# Designing a minibinder against TsaE

The target is tRNA threonylcarbamoyladenosine biosynthesis protein TsaE.

Target sequence: MTSLNFTLKNIHQAAQFVLKHAQSNILCFHGQMGAGKTTLIKAIIAQLTGDGAQANSPTFGLVNEYTNENGETLAYHFDLYRIEDEAEALDMGIEEYLYGDKTVFLEWPEKISGLLPDASHYQIDIIDQNERKIGLK

Starting binder sequence: SIAESIIEDLKELKEKLESEEAREIVQELIEKVAEADRRHRHHHRRYTEKELKKAIQKAMREAWRALREAGKLEVRLALVAILRAALAQ

Every structure and every effect on binding described here is inferred by computation, not observed in an experiment.

## Design 1: R76D

Problem: What happens when R76D reverses a charge in helix 4 of the starting binder?

Solution: R76D is disfavored by the calculation. Neither version can be placed reliably on the target, so contacts offer no explanation. The starting binder remains the current lead.

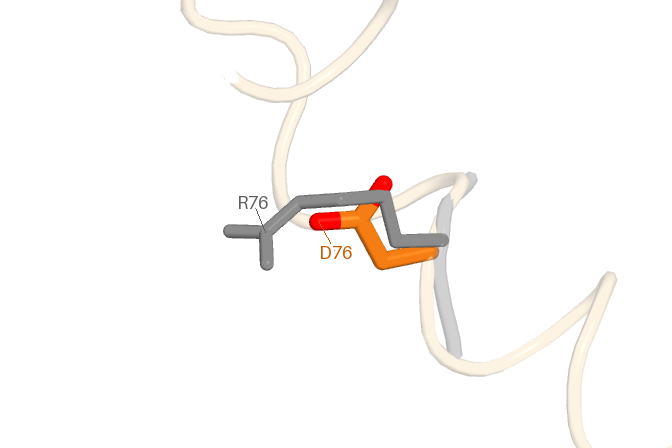
R76D is shown with the old binder laid onto the new pose, old side chain gray and new orange; target residues, blue in these close-ups, are too distant to appear. In every panel, a dashed line is a polar contact in that particular model; the text counts only contacts that most of the models share.

## Design 2: L73R

Problem: How does L73R, which adds a positive charge to the binder's helix 4, compare with the current lead?

Solution: The calculation favors it. A well-defined binding pose now emerges, with R73 resting against target A87 and forming a salt bridge to target D91. Pairing with that carboxylate, which leucine cannot do, probably helps fix the binder in place. This design becomes the current lead.

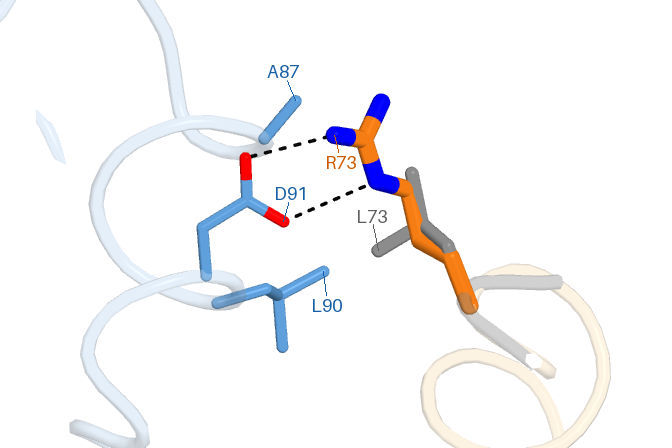
L73R is shown with target A87, L90 and D91.

## Design 3: R68Y

Problem: Can R68Y put an aromatic ring in place of an arginine in the binder's helix 3?

Solution: This edit is disfavored by the calculation. R68 forms salt bridges with target E95 and E96, whereas with tyrosine the pose becomes uncertain. A neutral ring is presumably a poor substitute beside these acidic residues, and R68 stays.

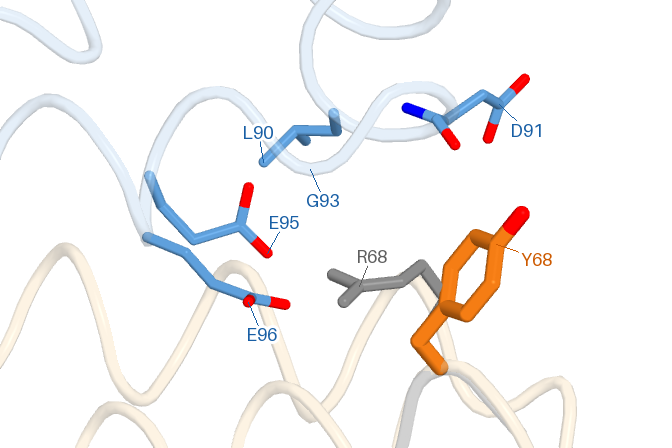
R68Y is shown on the earlier design's pose, with target L90, D91, G93, E95 and E96.

## Design 4: R76M

Problem: Methionine is long and flexible but uncharged. What does R76M do to the current lead?

Solution: The calculation disfavors R76M. R76 donates a hydrogen bond to the backbone of target L90 and forms a salt bridge with target E95. Methionine can do neither, which may be why the design has no dependable pose. The edit is dropped.

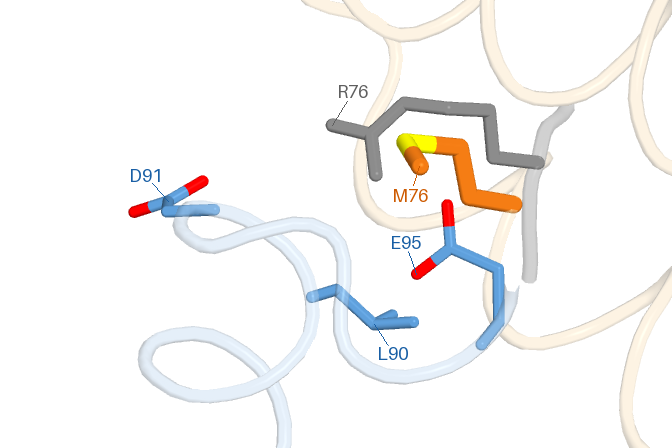
R76M is shown with target L90, D91 and E95.

## Design 5: R61V, W64F and L83I

Problem: What follows from combining R61V and W64F in the binder's helix 3 with L83I in helix 4?

Solution: The combination is favored by the calculation. V61 gives up the arginine's contact with target G100 and its hydrogen bond to the target Y99 backbone, lying instead against target E96 and Y99. F64 keeps the tryptophan's contacts with target E95 and Y99 but leaves E96. I83 meets Y99 as the leucine does.

Compact hydrophobic side chains may fit better around this tyrosine, though no single edit can take the credit. All three enter the current lead.

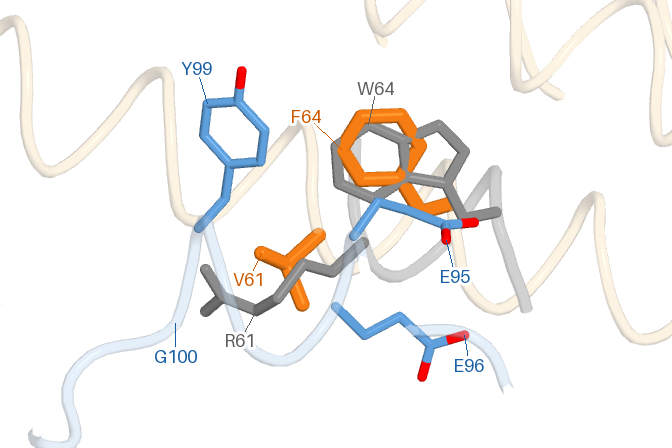
R61V and W64F are shown with target E95, E96, Y99 and G100.

## Design 6: R84K

Problem: Does it matter if R84K exchanges one basic residue for another in the binder's helix 4?

Solution: The calculation is essentially indifferent. R84 hydrogen-bonds to the backbone of target S113, G114 and L116 and leans on G114 and L115. Lysine keeps the bonds to S113 and G114 and rests against L116. Either donor seems able to serve this stretch of backbone, and the current lead keeps R84.

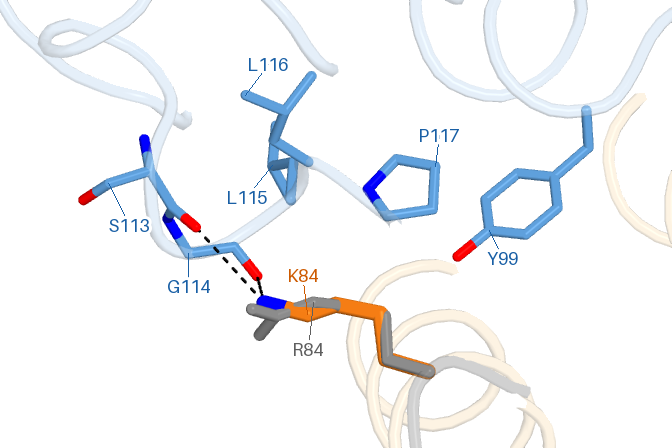
R84K is shown with target Y99 and S113 through P117.

## Design 7: R84Y

Problem: And what if R84Y places tyrosine at the same position?

Solution: R84Y is strongly disfavored by the calculation. The binder no longer settles into a reliable pose. A rigid ring with a lone hydroxyl probably cannot reach the target's backbone carbonyls around S113 to L116 as flexible arginine or lysine can. R84 stays.

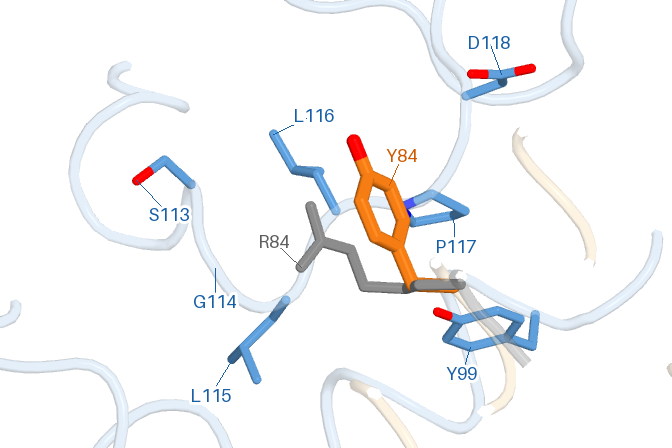
R84Y is shown with target Y99 and S113 through D118.

## Design 8: Q57K

Problem: How does the design fare when Q57K adds a positive charge to the binder's helix 3?

Solution: The calculation favors Q57K. Glutamine lies against target Y99, while lysine only grazes it, so the contacts do not explain the gain. Extra positive charge might suit this acidic face of the target. K57 joins the current lead.

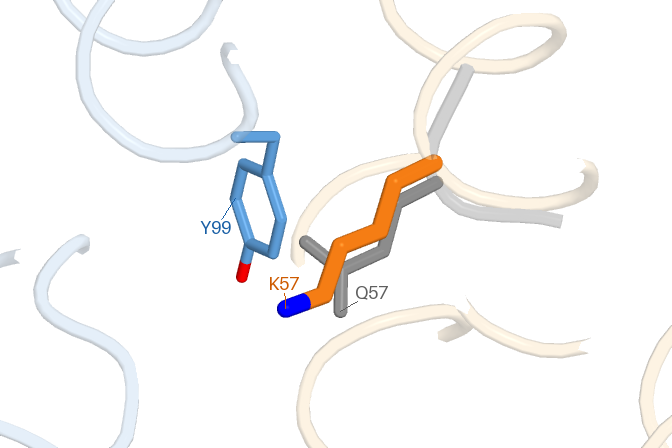
Q57K is shown with target Y99.

## Design 9: K57Q, R76H and I83L

Problem: K57Q and I83L restore starting residues, while R76H introduces histidine. What is their joint effect?

Solution: Together they are heavily disfavored by the calculation. The pose becomes uncertain, putting in doubt the contacts of binder positions 57 and 83 with target Y99 and of position 76 with target L90 and E95. Earlier designs dock with Q57 and L83, so suspicion falls on the short, mostly neutral histidine, although it is not tested alone. None is kept.

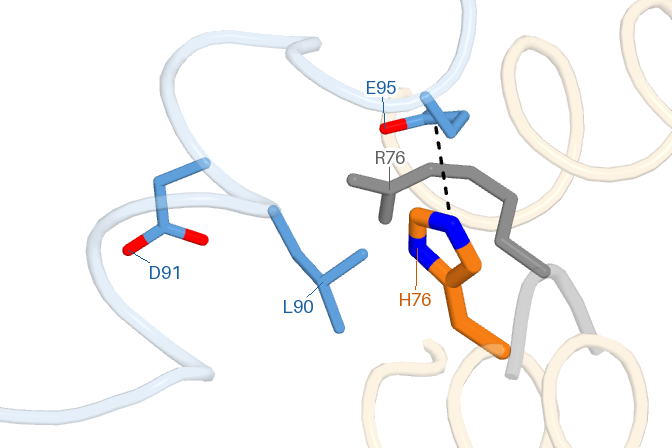
R76H is shown with target L90, D91 and E95.

## Design 10: R76I

Problem: What does R76I, with its branched hydrophobic side chain, do in the binder's helix 4?

Solution: The calculation disfavors it by a wide margin. Isoleucine touches target E95 but offers neither the salt bridge nor the hydrogen bond to the target L90 backbone, and binder V80 loses contact with E95. Binder R68 picks up target E95 and E96 contacts, and R84 bonds to target S113, apparently without compensating. R76 stays.

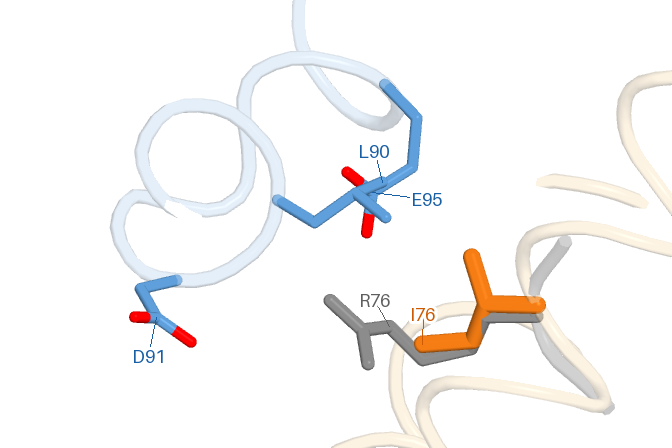
R76I is shown with target L90, D91 and E95.

## Design 11: M60F

Problem: What comes of M60F, which brings another aromatic ring into the binder's helix 3?

Solution: M60F is favored by the calculation. Neither residue makes lasting contact with the target. Elsewhere, binder R84 gains a hydrogen bond to the target S113 backbone and loses contact with target L115. The benefit may be indirect, perhaps through packing within the binder, but the contacts leave this open. F60 is carried forward.

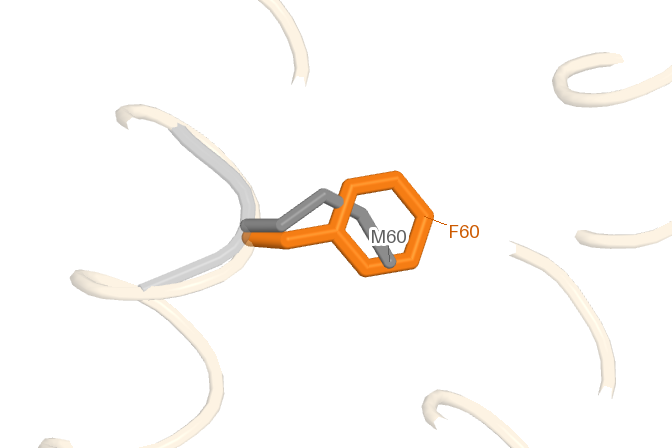
M60F is shown with no target residue near enough to draw.

## Design 12: R68Q, R73A and L77F

Problem: How does the binder respond to R68Q in helix 3 together with R73A and L77F in helix 4?

Solution: This set is sharply disfavored by the calculation. In the current lead, R68 pairs with target E96, R73 pairs with target D91, and L77 sits against target L90. The edited binder cannot be positioned with confidence. Removing the salt bridges is a plausible cause, but the share of each edit is unknown. All are discarded.

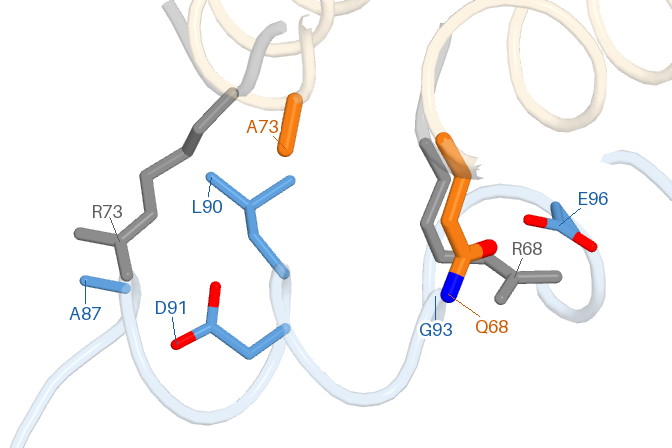
R68Q and R73A are shown on the earlier design's pose, with target A87, L90, D91, G93 and E96.

## Design 13: K57I, L77V and R84K

Problem: What results from K57I in the binder's helix 3 plus L77V and R84K in helix 4?

Solution: The calculation strongly disfavors the trio. I57 makes fuller contact with target Y99, but the smaller V77 hardly reaches target L90. K84 keeps backbone bonds to target G114 and L116, losing the one to S113 and the arginine's close packing. Since R84K alone is about neutral in an earlier design, the other edits or their combination may be responsible. The current lead is unchanged.

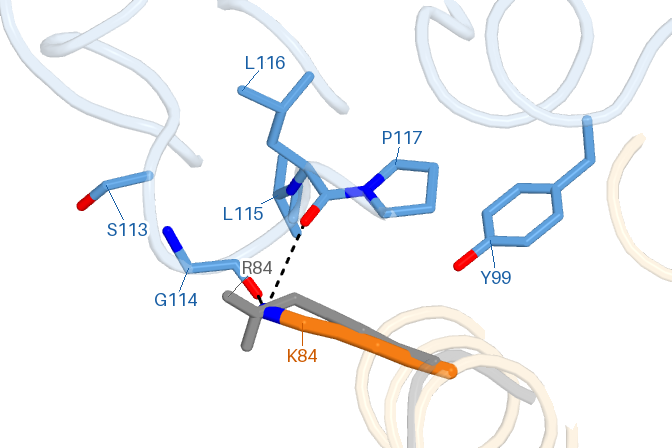
R84K is shown with target Y99 and S113 through P117.

## Design 14: A70L, L77Y and A85E

Problem: What happens when A70L in the binder's helix 3 accompanies L77Y and A85E in helix 4?

Solution: These edits are favored by the calculation. Y77 keeps the leucine's contact with target L90 and extends to target L115. Binder R68 also gains contact with target G93, and binder R73 with L90. Positions 70 and 85 have no persistent target contact before or after. A ring bridging the target's leucines is an appealing explanation, but it is not isolated. All three pass into the current lead.

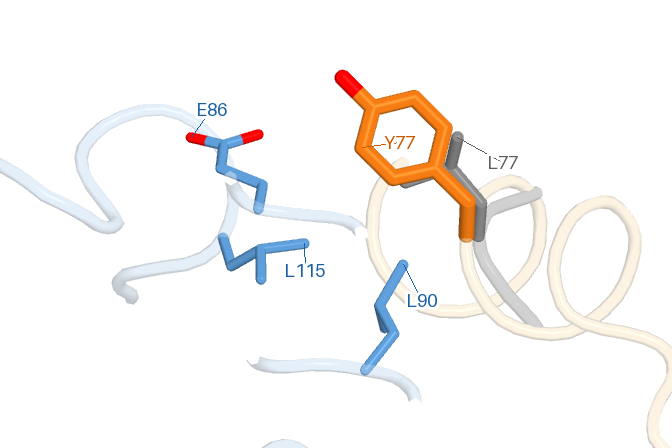
L77Y is shown with target E86, L90 and L115.

## Design 15: R76N

Problem: Can R76N supply what position 76 needs with a short, polar amide?

Solution: R76N is strongly disfavored by the calculation. Asparagine hydrogen-bonds to target E95, but the salt bridge and the bond to the target L90 backbone disappear. Binder R73 shifts off target A87 and L90 toward D91, while binder R68 and F64 gain contacts with target E95 and E96, respectively. Polarity without arginine's reach and charge seems insufficient, so R76 stays.

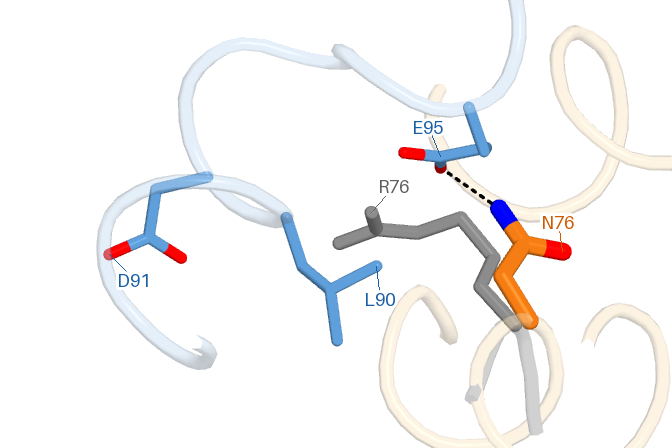
R76N is shown with target L90, D91 and E95.

## Design 16: R73N, R76G and R84K

Problem: What if R73N, R76G and R84K together replace arginines along the binder's helix 4?

Solution: The calculation heavily disfavors this design. N73 holds target D91 by a hydrogen bond instead of a salt bridge and leaves target A87 and L90. G76 has no steady target contact, although binder R68 picks up target E95. K84 bonds to the backbone of target G114 in place of S113 and L116. Several losses probably add up, and none of the edits is kept.

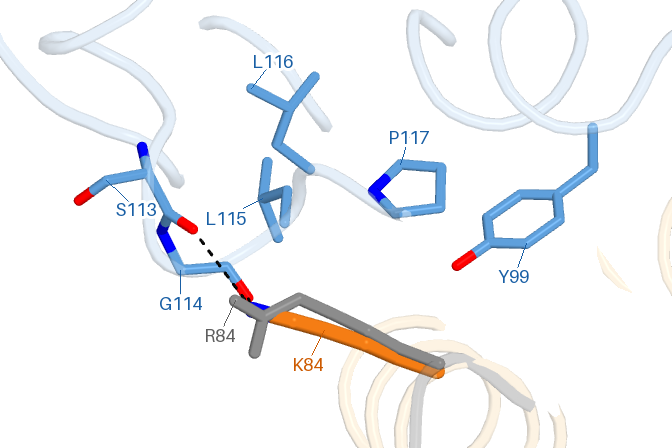
R84K is shown with target Y99 and S113 through P117.

## Design 17: R73N

Problem: How does R73N fare on its own?

Solution: It is disfavored by the calculation, though less severely than the preceding combination. Asparagine merely brushes target D91, giving up the salt bridge and the contacts with target A87 and L90. Binder Y77 also loses target L115. Arginine's charge and long stem both appear useful, and R73 stays.

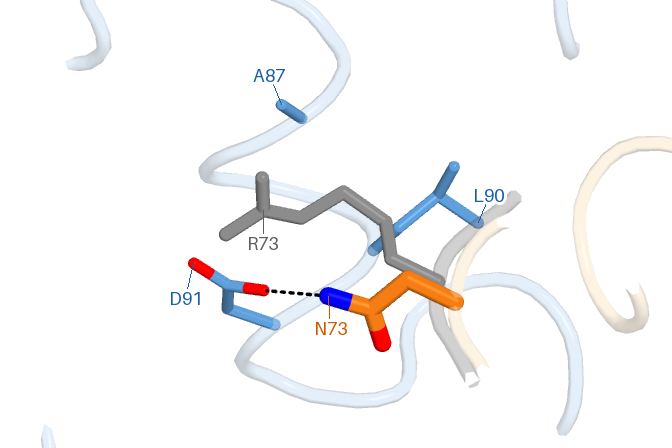
R73N is shown with target A87, L90 and D91.

## Design 18: F64D

Problem: What is the effect of F64D, which trades a ring for a carboxylate in the binder's helix 3?

Solution: The calculation disfavors F64D by a large margin. Aspartate still touches target E95 but loses target Y99, as does binder L87. Binder F60 gains contact with both target residues amid other shifts. Removing a ring from Y99 and setting a negative charge beside E95 probably both hurt. F64 is retained.

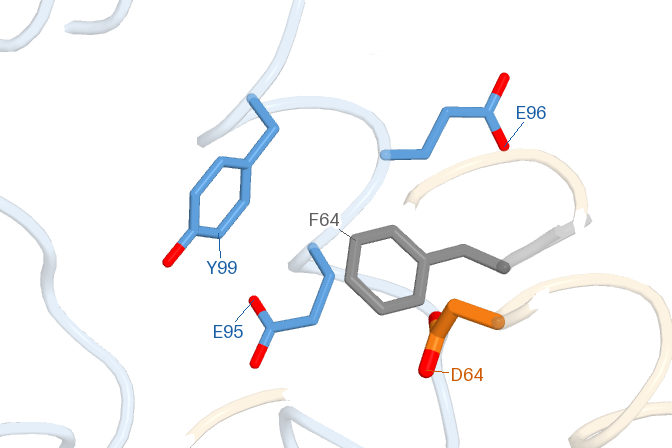
F64D is shown with target E95, E96 and Y99.

## Design 19: R65L

Problem: What changes when R65L swaps arginine for leucine in the binder's helix 3?

Solution: R65L is strongly disfavored by the calculation. Leucine still lies against target E96 but cannot form the arginine's salt bridge, and binder R68 trades contact with target G93 for closer packing against E96. The charge pair seems to matter more than simple contact, so R65 stays.

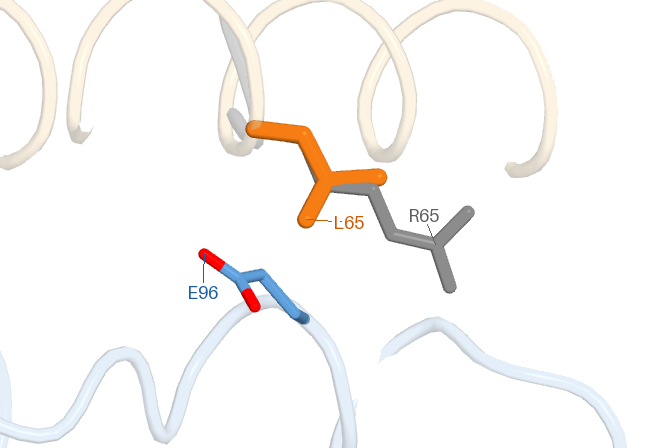
R65L is shown with target E96.

## What TsaE wants from a binder

The best overall is design 14, which carries Q57K, M60F, R61V, W64F, A70L, L73R, L77Y, L83I and A85E. The calculation favors it far above the start and models its interface with confidence.

Final binder sequence: SIAESIIEDLKELKEKLESEEAREIVQELIEKVAEADRRHRHHHRRYTEKELKKAIKKAFVEAFRALRELGKREVRYALVAIIREALAQ

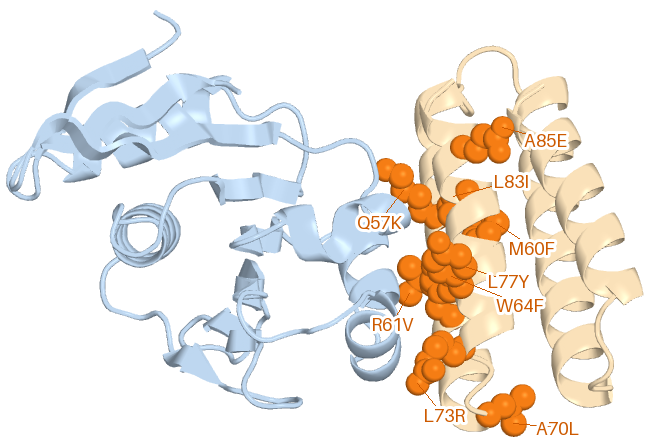
The final complex is shown with the target pale blue, the binder pale orange and side chains that differ from the start as orange spheres.

The predictions favor long, positive side chains facing the target's acidic residues. Binder R65 and R68 pair with target E96, R73 with target D91, and R76 with target E95, while R76 also bonds to the target L90 backbone. No replacement tried at position 76 matches arginine. Binder position 84 calls for a flexible hydrogen-bond donor to the target backbone from S113 to L116, with arginine and lysine about equal in the direct comparison.

They also favor hydrophobic packing alongside these charges. Binder V61, F64, I83 and L87 surround target Y99, binder Y77 spans target L90 and L115, and binder V80 meets target E95 and L115. Support for most of these residues comes from grouped edits or the modelled pose alone, and the predicted gains from K57 and F60 lack a clear contact explanation.

The changes to avoid, according to the predictions, are removing charge from the salt-bridging arginines, putting an acid at binder position 64, and placing tyrosine at binder position 68 or 84.